# Nanobody designs against PurS

The target is phosphoribosylformylglycinamidine synthase subunit PurS from Nitrososphaerota.

Target sequence: MGRYLVVVTIENKEQVGDPEGETIKKDLIFRSGYSNVESVRSAKCYNIIINTETENEAEKEVTRLCDELRIYNPIVSNCSIGPITKLSK

Starting nanobody, numbered sequentially along the chain: QVQLVESGGGSVQAGGSLRLSCVASGDFDSLRLMGWFRQAPGKEREGVAALRTSLGKTYYADSVKGRFTVSLDNAKNTVYLQMNSLKPEDTALYYCAAHRLYYSDTFRPSHYDYWGQGTQVTVSA

The two are predicted to dock like this:
Amino acid sequence: MGRYLVVVTIENKEQVGDPEGETIKKDLIFRSGYSNVESVRSAKCYNIIINTETENEAEKEVTRLCDELRIYNPIVSNCSIGPITKLSK
Amino acid sequence: QVQLVESGGGSVQAGGSLRLSCVASGDFDSLRLMGWFRQAPGKEREGVAALRTSLGKTYYADSVKGRFTVSLDNAKNTVYLQMNSLKPEDTALYYCAAHRLYYSDTFRPSHYDYWGQGTQVTVSA
Repeated sequence: MGRYLVVVTIENKEQVGDPEGETIKKDLIFRSGYSNVESVRSAKCYNIIINTETENEAEKEVTRLCDELRIYNPIVSNCSIGPITKLSK
Repeated sequence: QVQLVESGGGSVQAGGSLRLSCVASGDFDSLRLMGWFRQAPGKEREGVAALRTSLGKTYYADSVKGRFTVSLDNAKNTVYLQMNSLKPEDTALYYCAAHRLYYSDTFRPSHYDYWGQGTQVTVSA
């Protein structure tokens, strides 16, 4: 058994709006004088620690969890999986 | 750092077959996703097929499903695209691409860090 950290990142697809990012850009960054910021996009990050025999098994299991448990809506969002890090503990 | 070199392009009559190869050199073990894209004159680059290098799962554009097969030879660090039942509409410059992360939107070119030079496929009626 190995102990693996798997990073999962979920963000809206490019064509889908991002109200949180727009609020940060317009109401915080722009109002503070940072006019050179073109865009802000938000994302949700899950740091998943899983115990599997191999790194490939960790990737497979986390992929299955993301797909089966519907932790993101694939119609409007992208999911990325990785990096995967073997933890020494 | 990874370098990708495509080969196997050529001219073929409609209904024929070709097999493209993409040899990866450098840090192949860091890759999680490899794919094939194509670009016809005057059109945007589009995804054709992709493969998760660690898990073996494959993805296909609807236009090629059932006709094209992507596969991996780990011993040679080579990804293949077997193209059967070729149509004139398949005429394009074919690119191999690779990335160190898996993305659920597997056919978005901006998600790929490494690109080959391309190999031309021409299908005559």

All structures and outcomes here are computed predictions, not laboratory measurements.

## Design 1

With the binder's arginine 52 changed to threonine and leucine 101 to methionine, predicted binding drops. These positions lie in the binding loops CDR2 and CDR3, respectively. Neither this variant nor the starting nanobody docks reliably, so no contact explains the loss, and the start remains the current lead.

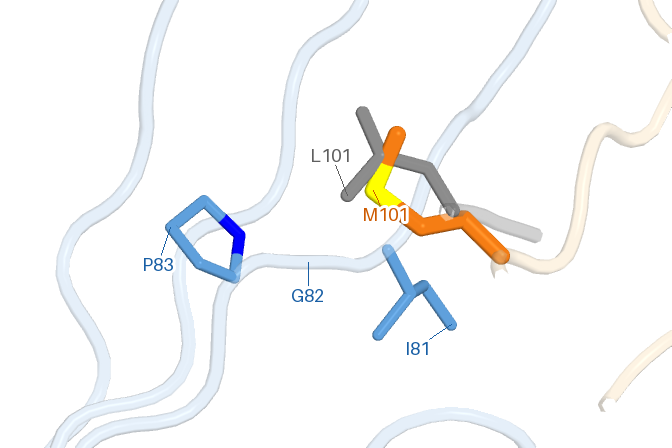
Leucine 101 to methionine near target Ile81, Gly82 and Pro83, with the old side chain gray, the new one orange and target residues blue. Dashes in these pictures mark polar contacts in a single prediction; the text goes by what most predictions agree on, which may be fewer bonds.

## Design 2

Against the current lead, arginine 52 to tyrosine with tyrosine 103 to leucine is predicted to give a poorer binder. CDR2 trades a positive charge for an aromatic ring and CDR3 loses a ring, but the placement on the target stays uncertain.

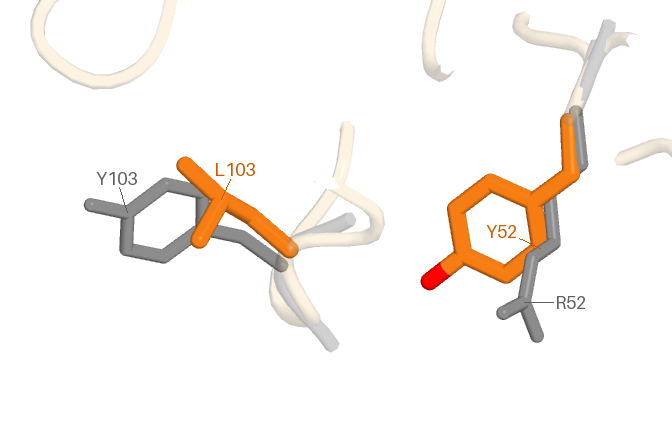
Arginine 52 to tyrosine and tyrosine 103 to leucine, with the old binder overlaid on the new pose and no target residue nearby.

## Design 3

Arginine 52 to lysine with serine 54 to tyrosine makes the nanobody a weaker binder in the model. Lysine preserves the charge and tyrosine adds bulk to CDR2, yet no dependable interface emerges.

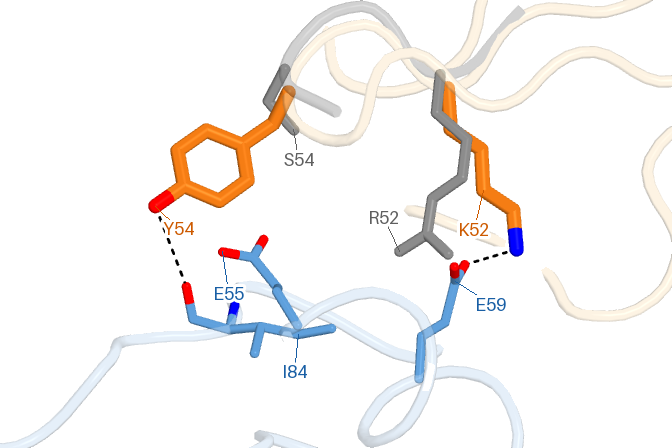
Arginine 52 to lysine and serine 54 to tyrosine near target Glu55, Glu59 and Ile84, with the old binder overlaid on the new pose.

## Design 4

Applied to the current lead, leucine 55 to aspartate with aspartate 105 to tyrosine is predicted to disfavor binding. The pair effectively moves a negative charge from CDR3 to CDR2, and docking remains unresolved.

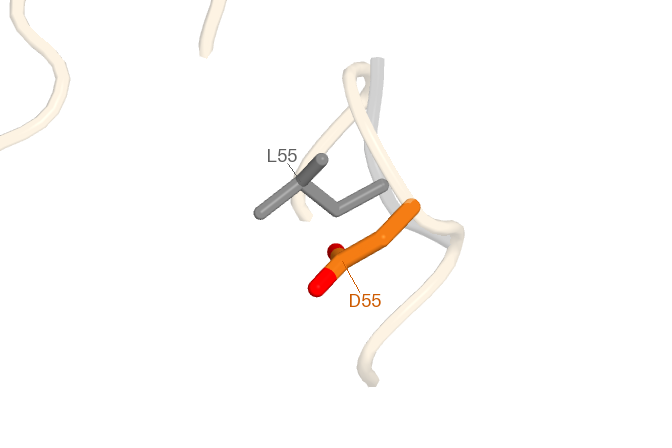
Leucine 55 to aspartate, with the old binder overlaid on the new pose and no target residue in range.

## Design 5

The variant carrying leucine 101 to tryptophan and serine 104 to leucine is modelled as a weaker binder. Larger hydrophobic side chains in CDR3 do not settle the nanobody onto the target.

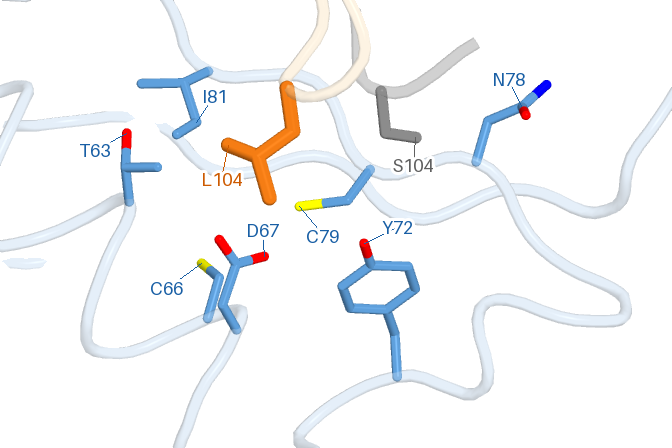
Serine 104 to leucine among target residues including Tyr72, Asn78 and Cys79.

## Design 6

With arginine 52 changed to proline and serine 54 to leucine, computed binding falls. CDR2 loses polar side chains and gains a backbone constraint, though the pose is too uncertain to say which matters.

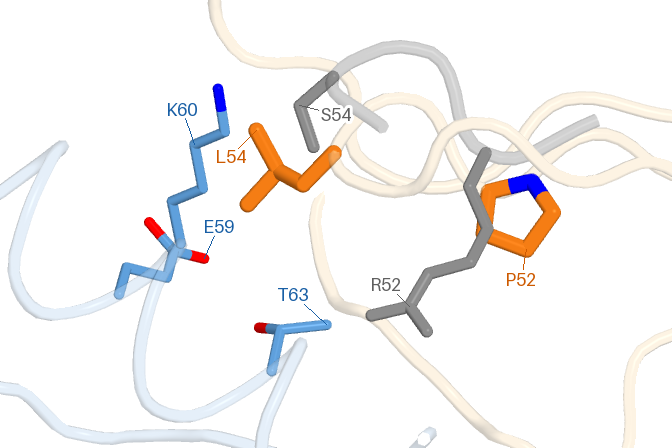
Arginine 52 to proline and serine 54 to leucine near target Glu59, Lys60 and Thr63, with the old binder overlaid on the new pose.

## Design 7

Aspartate 105 to glycine with proline 109 to glutamate is predicted to leave the nanobody a poorer binder. Both replacements could loosen CDR3, but there are no trustworthy contacts to compare.

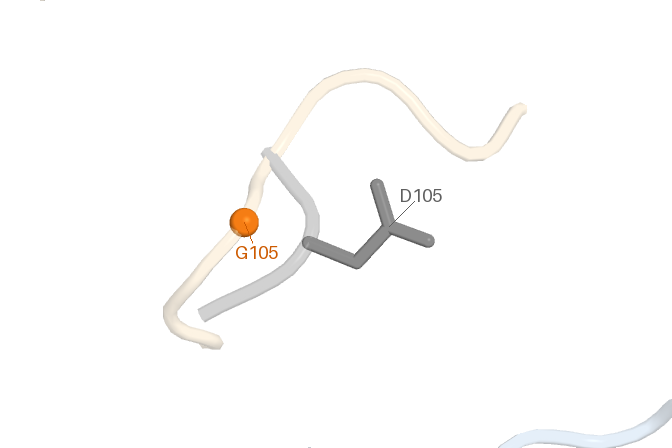
Aspartate 105 to glycine, with the old binder overlaid on the new pose and no target residue close by.

## Design 8

Relative to the current lead, arginine 32 to glutamine with serine 104 to proline makes a worse binder by prediction. CDR1 loses a charge and CDR3 a backbone hydrogen-bond donor, again without a credible pose.

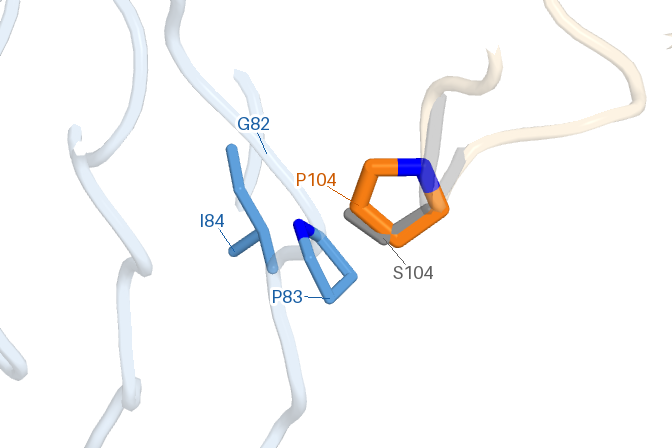
Serine 104 to proline near target Gly82, Pro83 and Ile84, with the old binder overlaid on the new pose.

## Design 9

Applied to the current lead, arginine 32 to lysine with leucine 101 to valine favors binding in the model, and a defined interface appears. The binder's Lys32 forms salt bridges with Glu55 and Glu59 on a target helix, while its Val101 rests against Gly82 on a target strand.

Lysine's compact positive tip suits the acidic patch, and valine may fit closely over glycine, which has no side chain. Neither replacement can be credited alone, and both carry forward as the current lead.

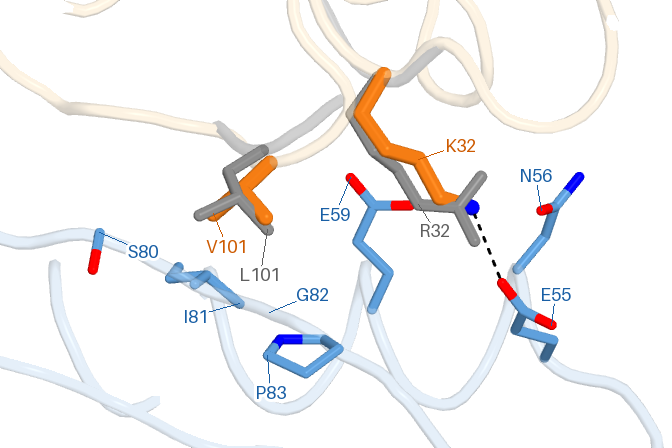
Arginine 32 to lysine and leucine 101 to valine, with target Glu55, Glu59 and Gly82.

## Design 10

The variant with tyrosine 102 to phenylalanine and tyrosine 103 to histidine is modelled as about equal to the current lead, which stays. Like the tyrosine, Phe102 lies against target Ile81 and hydrogen-bonds to it backbone to backbone. His103 still touches target Asn78 and Ser80 but lacks the tyrosine's hydrogen bonds to Glu11 and Asn78. Both hydroxyls therefore seem dispensable when rings remain.

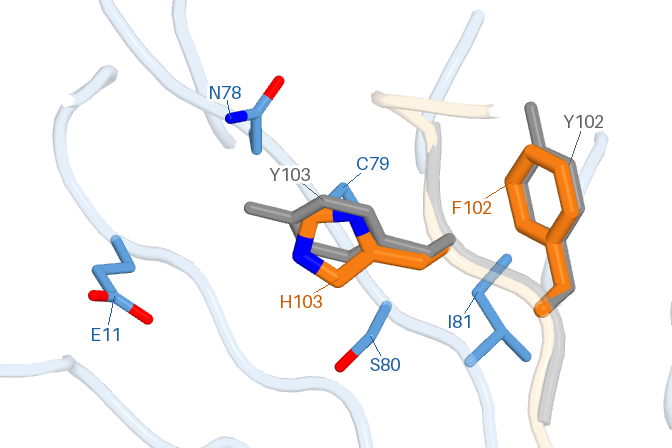
Tyrosine 102 to phenylalanine and tyrosine 103 to histidine beside target Glu11, Asn78, Ser80 and Ile81.

## Design 11

With serine 54 changed to arginine and aspartate 105 to methionine, predicted binding drops sharply and the pose becomes unreliable. The binder's Ser54 had hydrogen-bonded to target Glu59, while Asp105 only grazed target Asn78. Arginine might seem suited to the acidic helix, but it could compete with the binder's Lys32 and Arg52, already paired with Glu59. Methionine may equally be responsible.

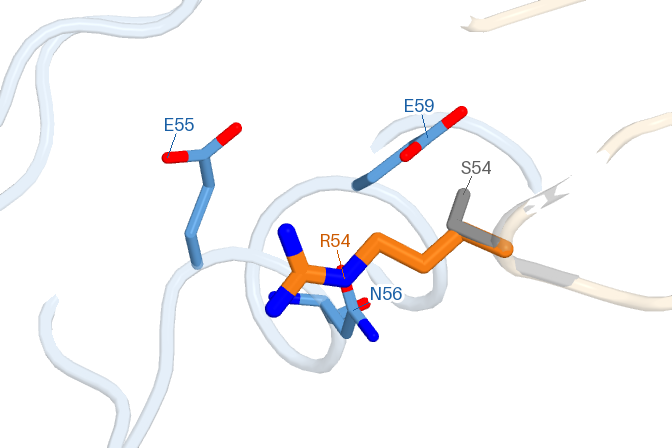
Serine 54 to arginine near target Glu55, Asn56 and Glu59, with the variant overlaid on the earlier pose.

## Design 12

Against the current lead, arginine 52 to valine with tyrosine 102 to valine is predicted to give a far poorer binder, with no settled pose. In the lead, Arg52 makes a salt bridge to target Glu59 and a hydrogen bond to Thr63, and valine can supply neither. At 102, valine offers less surface to target Ile81. The pair probably weakens the hold on helix and strand together.

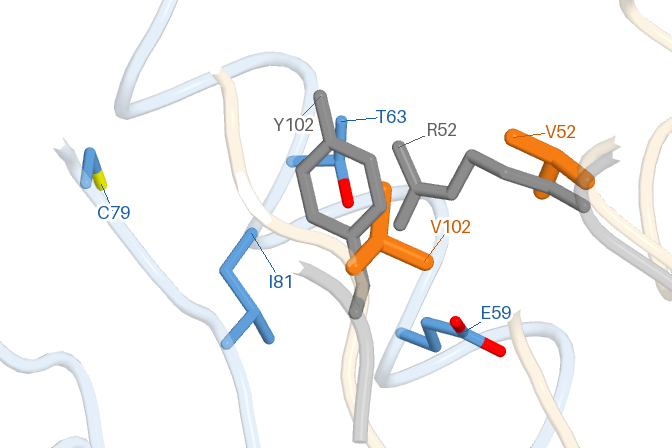
Arginine 52 to valine and tyrosine 102 to valine, with target Glu59, Thr63 and Ile81.

## Design 13

Valine 101 to isoleucine with aspartate 105 to glycine makes a much weaker binder in the model, and docking is no longer dependable. The old contacts, Val101 on target Gly82 and Asp105 brushing Asn78, do little to explain so large a loss. Added bulk at 101 or backbone freedom at 105 could contribute.

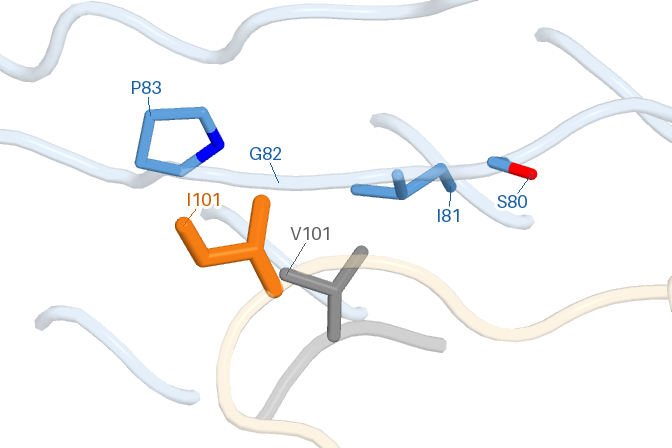
Valine 101 to isoleucine beside target residues Ser80 through Pro83.

## Design 14

Serine 104 to isoleucine with aspartate 105 to asparagine is predicted to disfavor binding strongly, leaving the pose uncertain. In the current lead, Ser104 hydrogen-bonds to target Asn78 and sits against Cys79, bonding to that residue's backbone through both its own backbone and its hydroxyl. Isoleucine lacks the hydroxyl and may crowd the strand. The change at 105 looks milder but is not tested separately.

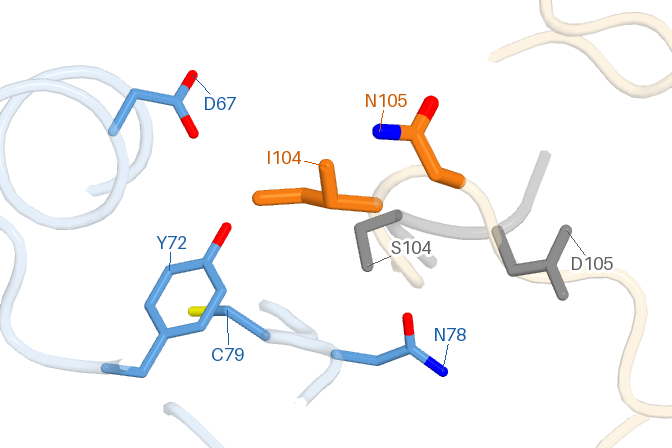
Serine 104 to isoleucine and aspartate 105 to asparagine near target Asp67, Tyr72, Asn78 and Cys79.

## Design 15

The variant with serine 54 to tyrosine and valine 101 to isoleucine is modelled as a stronger binder and becomes the current lead. Where serine bonded to target Glu59, Tyr54 lays its ring against Asn56 and hydrogen-bonds to Glu57. Ile101 keeps the contact with target Gly82. Elsewhere, the binder's Leu55 gains packing against target Thr63, while its Tyr103 lets go of Glu11 and Asn78.

Broader coverage of the helix may explain the gain. Tyr54 and Ile101 each appeared in a losing pair, in designs 3 and 13, so a paired loss need not rule out both replacements.

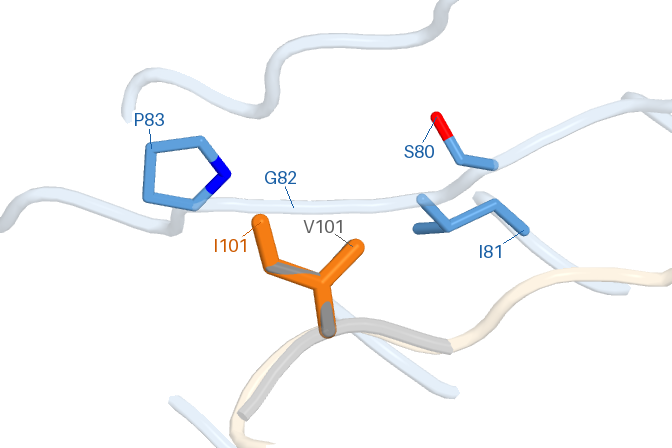
Valine 101 to isoleucine alongside target Ile81, Gly82 and Pro83.

## Design 16

With tyrosine 103 changed to leucine and serine 104 to methionine, computed binding falls steeply and no reliable pose remains. The binder gives up a ring against target Ser80 and a hydroxyl at Asn78 and Cys79. Together with design 14, this suggests that position 104 needs a small polar side chain.

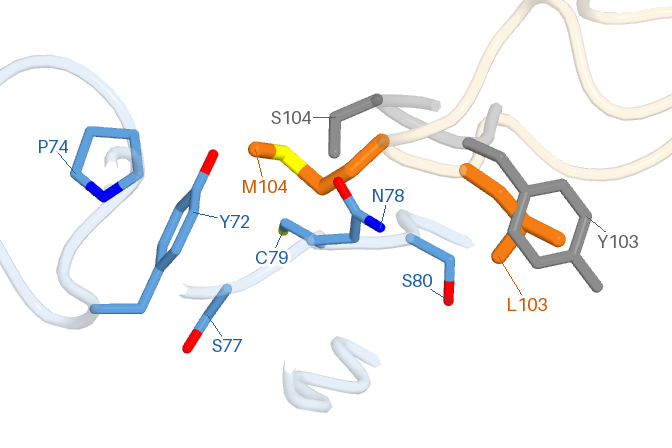
Tyrosine 103 to leucine and serine 104 to methionine near target Asn78, Cys79 and Ser80, with the variant overlaid on the earlier pose.

## Design 17

Against the current lead, tyrosine 102 to aspartate with tyrosine 103 to tryptophan is predicted to leave a far poorer binder that no longer docks convincingly. Aspartate puts a charge where a ring covered the target's hydrophobic Ile81, and tryptophan may be too large for the position against Ser80.

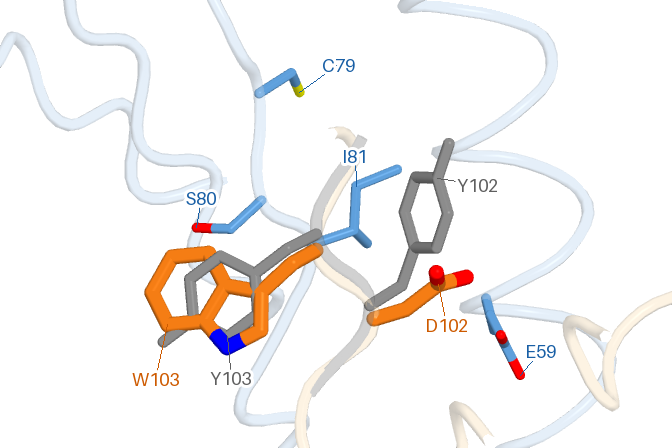
Tyrosine 102 to aspartate and tyrosine 103 to tryptophan near target Glu59, Ser80 and Ile81, with the variant overlaid on the earlier pose.

## Design 18

Histidine 99 to threonine with aspartate 105 to glutamine makes a better predicted binder, and both enter the current lead. The binder's Gln105 hydrogen-bonds to target Asn78, which aspartate hardly reached, while Ser104 gives up its own bond to that residue. Glutamine's longer, neutral amide plausibly suits asparagine. Neither histidine nor threonine at 99 touches the target consistently, though an effect on the shape of CDR3 is possible.

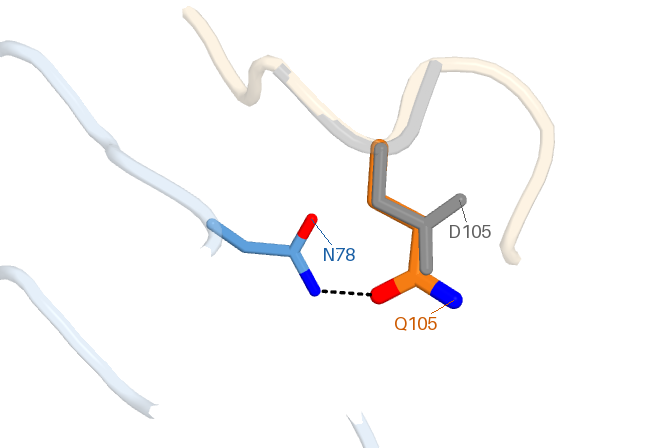
Aspartate 105 to glutamine beside target Asn78.

## Design 19

Applied to the current lead, tyrosine 54 to tryptophan with tyrosine 102 to isoleucine is predicted to disfavor binding heavily, and the docking loses its definition. Tryptophan lacks the hydroxyl available to target Glu57 and brings more bulk to Asn56. Isoleucine removes the ring from target Ile81, as valine and aspartate did in other large losses. The lead stays.

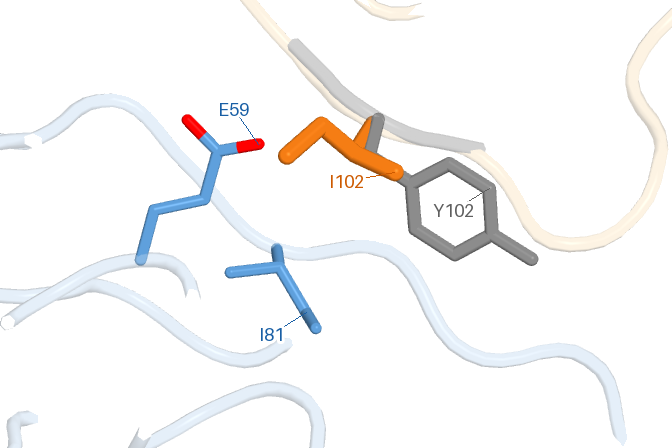
Tyrosine 102 to isoleucine near target Glu59 and Ile81.

## What the target wants from a binder

Design 18 is the best overall, differing from the start by Lys32, Tyr54, Thr99, Ile101 and Gln105. It is predicted to bind far better than the starting nanobody, with moderate confidence in the interface.

Final sequence: QVQLVESGGGSVQAGGSLRLSCVASGDFDSLKLMGWFRQAPGKEREGVAALRTYLGKTYYADSVKGRFTVSLDNAKNTVYLQMNSLKPEDTALYYCAATRIYYSQTFRPSHYDYWGQGTQVTVSA

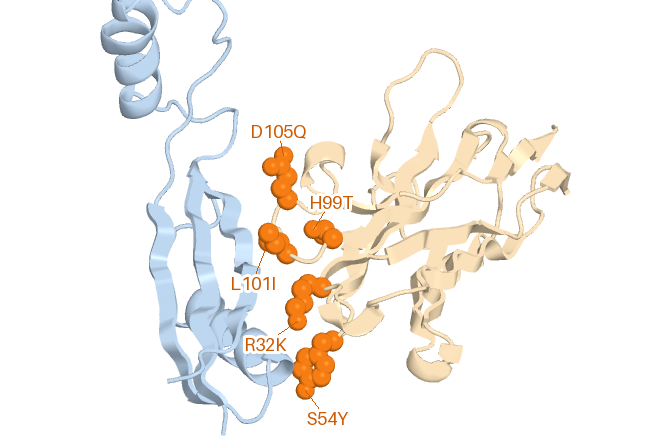
The final complex, with the target pale blue, the binder pale orange and side chains that differ from the start as orange spheres.

Along the target's helix, the predictions favor positive charges at binder positions 32 and 52: lysine paired with Glu55 and Glu59, and arginine with Glu59 and Thr63. The binder's Tyr54 adds a ring against target Asn56 and a hydrogen bond to Glu57, while its Leu55 covers Lys60 and Thr63.

Along the target's strand, they favor backbone pairing from binder positions 102 and 104 to Ile81 and Cys79. The preferred side chains are valine or isoleucine at 101 over Gly82, tyrosine or phenylalanine at 102 on Ile81, tyrosine or histidine at 103 on Ser80, serine at 104, and glutamine at 105 for Asn78. In the final model, the binder's Ile101 also reaches target Pro83, and its Arg108 forms a salt bridge with Glu14 in a target loop.

The predictions argue against replacing the binder's Arg52, removing the ring at 102, putting bulky hydrophobic residues at 104, or using arginine or tryptophan at 54. Because every design changes a pair of residues, these preferences remain inferences.